Client: The target is a tautomerase cis-CaaD-like domain-containing protein from leotiomyceta: MPLYVVRHKSPISSPQRDALAAAITKIHSTLFTTPSFFVSVQFEDISSTPYYVGGKPHNVNAINAHVRAGPSRPRSSYDQLCRELRSAWETIFTADDTRLDLIFVMGAIVAGDKKGFHLPEAGQDKAWMMENFHEFAKRAEGGDEQMRDLVRELRERGLLNDDDDEAARKNKVGGFGHSV

The starting design is a 93-residue minibinder: SKKKKEVDKLFNEAEKELQEVIKNYKNATLEQLKSFSEKARELSRLDKALSKVVGALRALFAIIVYAPDLGEEIVEEMKKGLKELKELVKKVN

Predicted complex (target, then binder):
């Protein structure tokens, strides 16, 4: 369950904020096989915050990524995360004062809870999704829209085992939302 | 003018790309976003009056690519932005 904190010295419009949040969510969930509803993105305006680089006043635009870490996640995965985050930023923002100065990836999340589910260890997300699918489906049928989005996401991404995928096809129900 | 001709050419290409995404937003790709973003950058460079609208269109396009399930709502905003861009392009000298 990651938290991304986007710190920005320059104004970000509402559509740019939505675009970057969507990009961060898609990048992380794809790269680490994580359900999209695990990904949180926060924006912090630091334009009035004193900031120093190399001992000199110099404000920045930055992304701090708070993620799980473990033996299943090699350094190359985090380097790829940084590359994809930078590419998304550069696609959304082009002004000189909106350059992305730095990205930190901090692997300090030890435990978490989402909607009463305990956070799996890093790299165990697919197994966790399969283990909990019946409870996701139960809540979705009970009217929880986030769970309906999750069940649809798991099917669309091919993250269900064969029995659960077949059950989802046979018992398809209306009222779909979309998740990233 | 030479500037106007270059703007018109880029606008025609960018409009085609936007209309393809509007028509088929669930299948929008990162490659399409990158292609549009380059044209939007060049339009901004050629005429600063276009910058705000093309910037907004880049952001809307990115939302569609990264979160296509939001695309129906975003497509309506993109149509409005395209109309605005077309009017601004007519005013380029």

How does it sit?

Consultant: All structures and outcomes here are computed, not measured. On the binder's third helix, Arg58 hydrogen-bonds to the target's Thr94 and Thr91 backbone, while Ala59, Ala62, Ile63 and Tyr66 cover two helical stretches of the target, Pro15 to Lys26 and Ala88 to Ile92. From the binder's second helix, Leu33 rests on target Thr91. Each trial is compared with the best design so far, the reference.

Client: What does S37H+Y66L do? Binder Ser37 grazes target Thr91, and Tyr66 lies against target Ala22, Ala23, Lys26 and Ala88.

Consultant: The pair is computed to be unfavorable. No reliable pose emerges. Leucine may cover that patch less well than a broad ring, but either swap could be responsible.

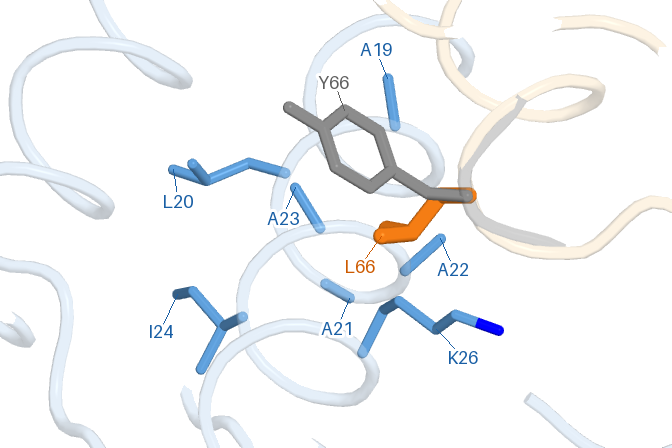
Y66L laid onto the reference pose near target Ala22, Ala23 and Lys26, with the old side chain gray, the new one orange and target residues blue. Throughout, dashed lines are the polar contacts of just the one model drawn; a bond that most other predictions lack is treated as absent in the text.

Client: And A59Q+A67K? Binder Ala59 sits against target Pro15 and Gln16, while Ala67, in a loop, brushes target Ala22.

Consultant: Together they are expected to reduce affinity greatly. The binder's placement becomes uncertain. Both swaps lengthen a small side chain near the target, so crowding is plausible.

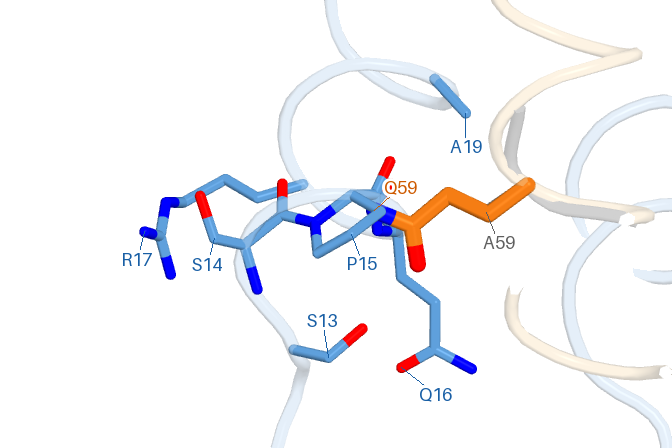
A59Q laid onto the reference pose beside target Pro15 and Gln16.

Client: What about I63Y+Y66F? Binder Ile63 contacts target Asp18 and Ala19, one helical turn from Tyr66 on its alanine-rich patch.

Consultant: This trial is computed to be strongly unfavorable, leaving no dependable pose. A ring may be too bulky at 63, or the hydroxyl may matter at 66; the effects cannot be separated.

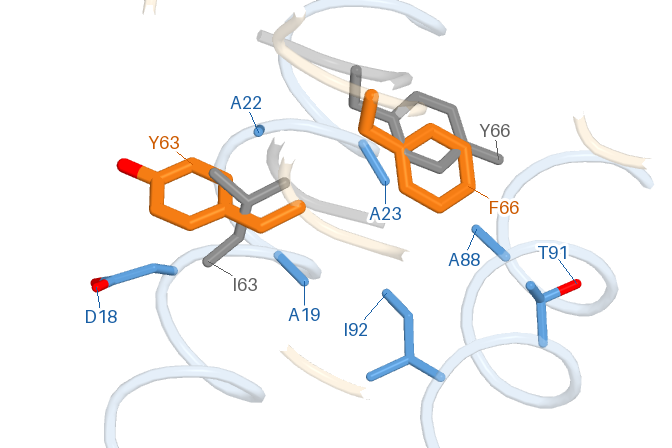
I63Y+Y66F with target Asp18, Ala19, Ala22, Ala23 and Ala88.

Client: How does S37T fare alone, given the serine's light contact with target Thr91?

Consultant: It is expected to reduce affinity. Threonine keeps a hydroxyl and touches Thr91 just as lightly, so the contacts don't explain the loss.

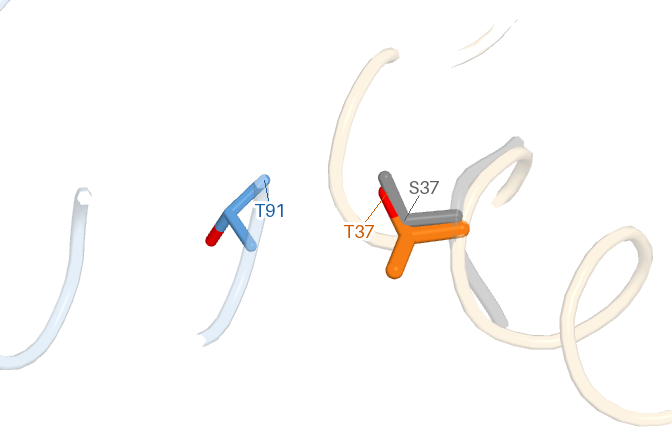
S37T beside target Thr91.

Client: Take K26Q+Y66I. The binder's own Lys26 is in a loop with no lasting target contact, while Tyr66 covers the patch around target Ala22 and Ala23.

Consultant: A large reduction in affinity is expected. The pose is unresolved, and suspicion falls on position 66, since it lies in the interface.

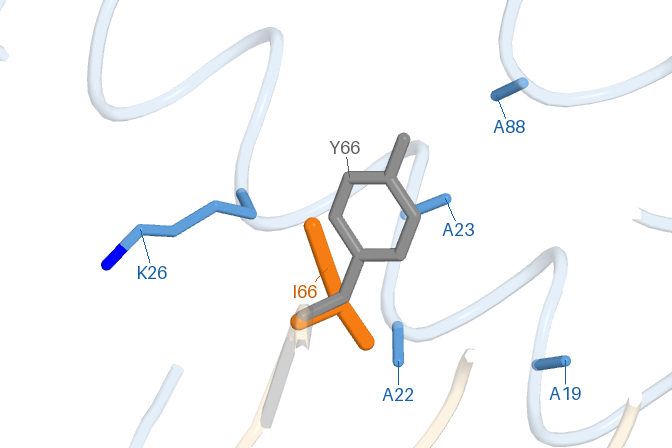
Y66I from the paired swap, laid onto the reference pose near target Ala22, Ala23, Lys26 and Ala88.

Client: And Y66I by itself, on that same patch?

Consultant: It is also computed to be strongly unfavorable, again without a trustworthy pose. This swap therefore suffices for a large loss. Isoleucine is hydrophobic, but its short, branched shape probably cannot span the surface that tyrosine does.

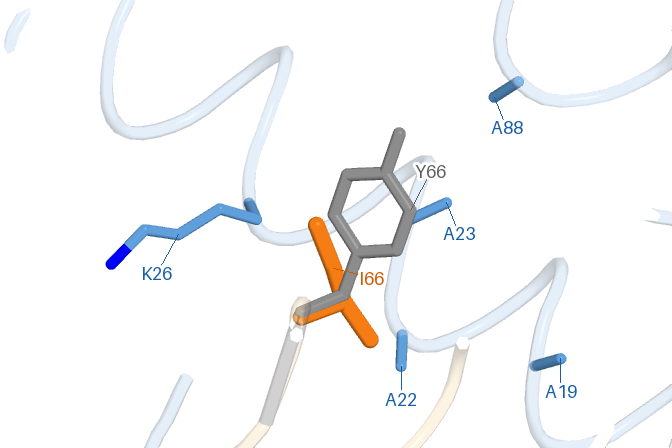
Y66I alone, laid onto the reference pose near target Ala22, Ala23, Lys26 and Ala88.

Client: What of K26R, at the binder's loop lysine that has no regular target partner?

Consultant: Predicted affinity is essentially unchanged. Arginine keeps the positive charge and likewise finds no stable contact. The starting design remains the reference.

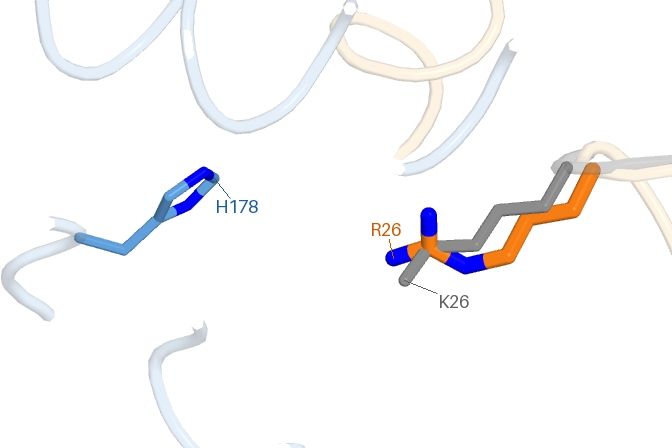
K26R on the binder, shown with target His178.

Client: And L60Y? Leu60 is on the binder's third helix, with no persistent target contact.

Consultant: That is expected to enhance affinity greatly, and the variant becomes the reference. Tyr60 settles against target Pro15. Aromatic rings often stack well on proline, so the gain likely comes from covering surface that leucine missed.

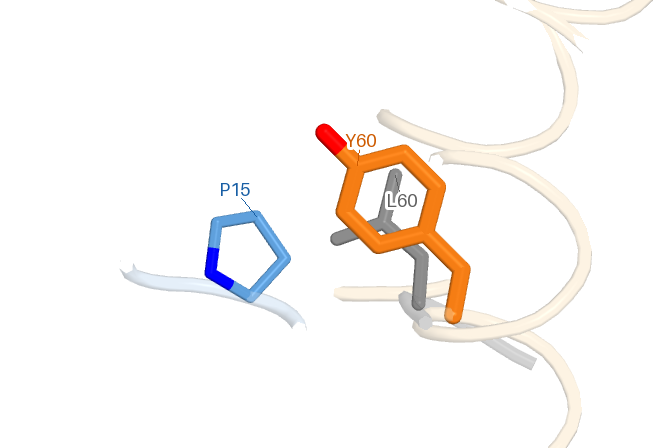
L60Y beside target Pro15.

Client: With Tyr60 in place, what does R58K+A59T do? Binder Arg58 hydrogen-bonds to target Thr94 and the backbone of Glu90 and Thr91; Ala59 meets target Pro15 and Gln16.

Consultant: The combination is computed to be highly unfavorable. No clear pose remains. Lysine may not reproduce arginine's hydrogen bonds, or branched threonine may crowd a spot suited to alanine.

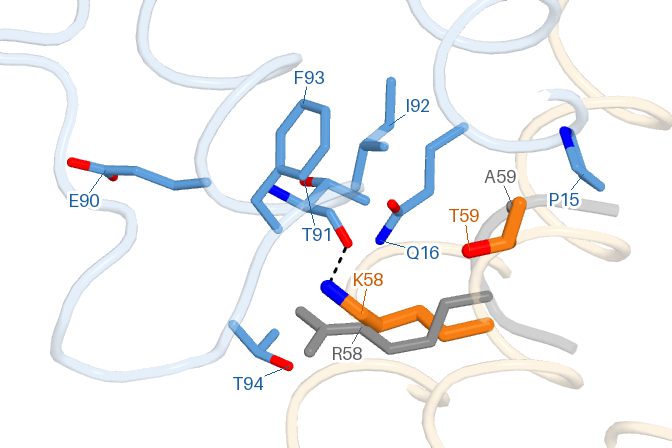
R58K+A59T with target Pro15, Gln16, Glu90, Thr91 and Thr94.

Client: How about A56D+D69E? Binder Ala56, on the third helix, has no consistent contact, and Asp69, on the fourth, lies near the similarly charged target Glu156.

Consultant: This is computed to be favorable, and both swaps enter the reference. Asp56 lightly touches target Ser13 and Pro15, while Glu69 has no regular target neighbor. A new polar contact or eased repulsion could account for the gain.

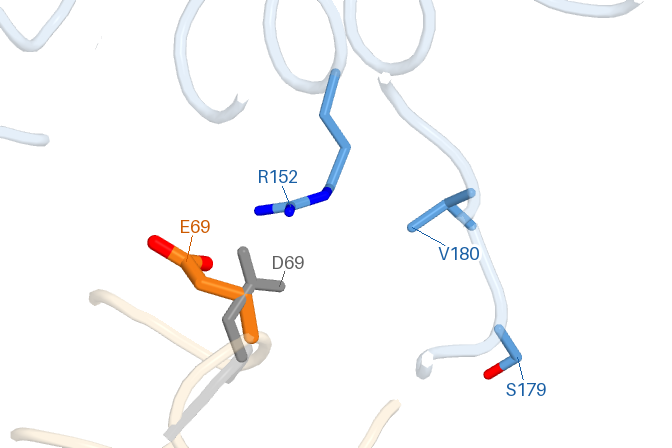
D69E with target Arg152, Ser179 and Val180.

Client: What happens with R58A+E77K? Binder Arg58 still bonds to target Glu90, Thr91 and Thr94, while Glu77, on the fourth helix, holds no contact.

Consultant: The pair is expected to enhance affinity, so both are carried forward. Ala58 only skims target Thr91, Ile92 and Thr94, but binder Ala40 now rests on Thr94, and Asp56 hydrogen-bonds to target Ser13. Removing the long arginine may let the helices seat better, though the charge reversal at 77 could also contribute.

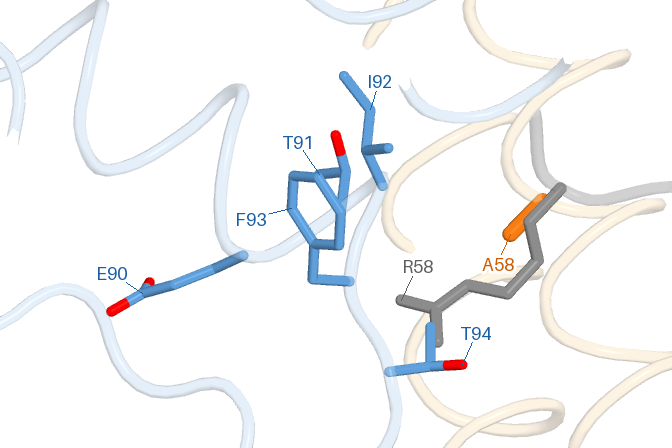
R58A beside the target stretch from Glu90 to Thr94.

Client: And S44I? Ser44, on the binder's second helix, just reaches target Thr94 and Ala95.

Consultant: It is computed to be about neutral, and the reference keeps serine. Ile44 lies more fully against both loop residues, and binder Asp56 presses on target Pro15. The added contact brings no evident benefit.

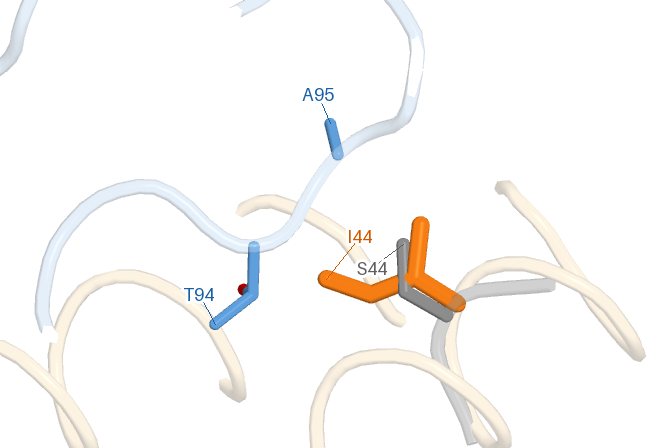
S44I with target Thr94 and Ala95.

Client: Consider A62E+I63K. Binder Ala62 sits on target Ile92, and Ile63 on target Asp18 and Ala19.

Consultant: These swaps are expected to reduce affinity sharply. Glu62 contacts target Ala19, Ala23, Ala88 and Ile92 and hydrogen-bonds to Thr91, while Lys63 keeps isoleucine's neighbors. However, binder Ala40 loses target Thr94, and Tyr66 loses target Ala88. Pushing charged groups into this largely nonpolar area probably costs more than a hydrogen bond repays.

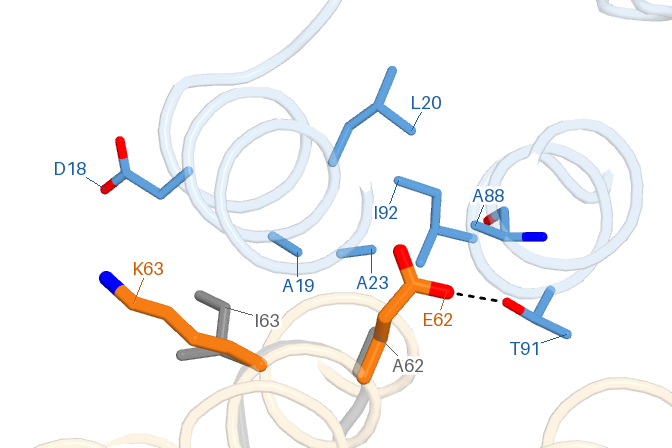
A62E+I63K with target Asp18, Ala19, Ala23, Ala88, Thr91 and Ile92.

Client: What about Y66K? In the reference, the tyrosine touches target Ala22, Ala23, Lys26, Ile27 and Ala88.

Consultant: The swap is computed to be very unfavorable. Lysine retains Ala22, Ala23 and Lys26 but misses Ile27 and Ala88. It likely bridges the target's helices less well than the ring, and it brings positive charge near target Lys26.

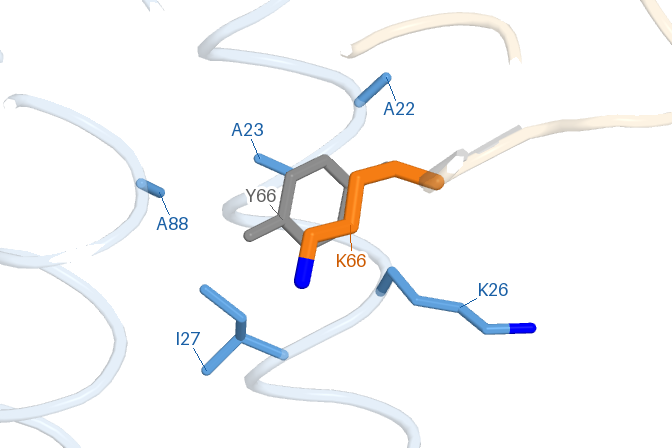
Y66K with target Ala22, Ala23, Lys26, Ile27 and Ala88.

Client: And S37L+I63V? Binder Ser37 now nestles against target Thr91 and hydrogen-bonds to its backbone; Ile63 still meets target Asp18 and Ala19.

Consultant: Expected affinity is greatly reduced. Leu37 and Val63 keep those neighbors, but the hydrogen bond disappears and the binder shifts. Its Ala40 and Ala62 come off target Thr94 and Ile92, and Asp56 loses its bond to target Ser13. Extra bulk without a hydroxyl at 37, a shorter side chain at 63, or both may unseat it.

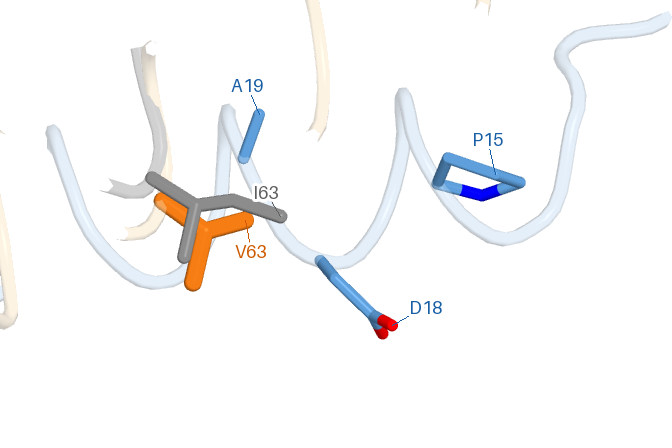
I63V with target Pro15, Asp18 and Ala19.

Client: Which design is best overall?

Consultant: The one carrying A56D+R58A+L60Y+D69E+E77K, with a confidently modelled interface and far better predicted affinity than the start: SKKKKEVDKLFNEAEKELQEVIKNYKNATLEQLKSFSEKARELSRLDKALSKVVGDLAAYFAIIVYAPELGEEIVEKMKKGLKELKELVKKVN

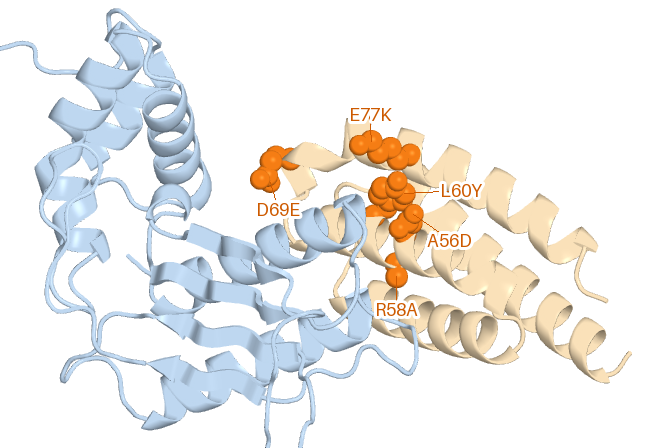
The final complex, with the target pale blue, the binder pale orange and side chains that differ from the start as orange spheres.

Client: So what does this target want from a binder?

Consultant: The predictions favor a third helix with tyrosine at 60, over target Pro15, and at 66, across the patch from target Ala22 to Ile27 and over to Ala88. Single swaps support both. Paired swaps suggest keeping alanine at 59 and 62 and isoleucine at 63, with alanine at 58 and an aspartate at 56 that bonds to target Ser13.

On the binder's second helix, serine at 37 is favored, bonding to the target's Thr91 backbone. Binder Leu33 rests on Thr91, Ala40 and Arg41 lie against target Thr94, and Arg41 bonds to the target's Glu90 backbone, though these positions are not varied.

The predictions argue against replacing Tyr66 and, less directly, against enlarging 37 or 59 or placing charges at 62 and 63 together. Close fit appears to matter more here than simply adding contacts.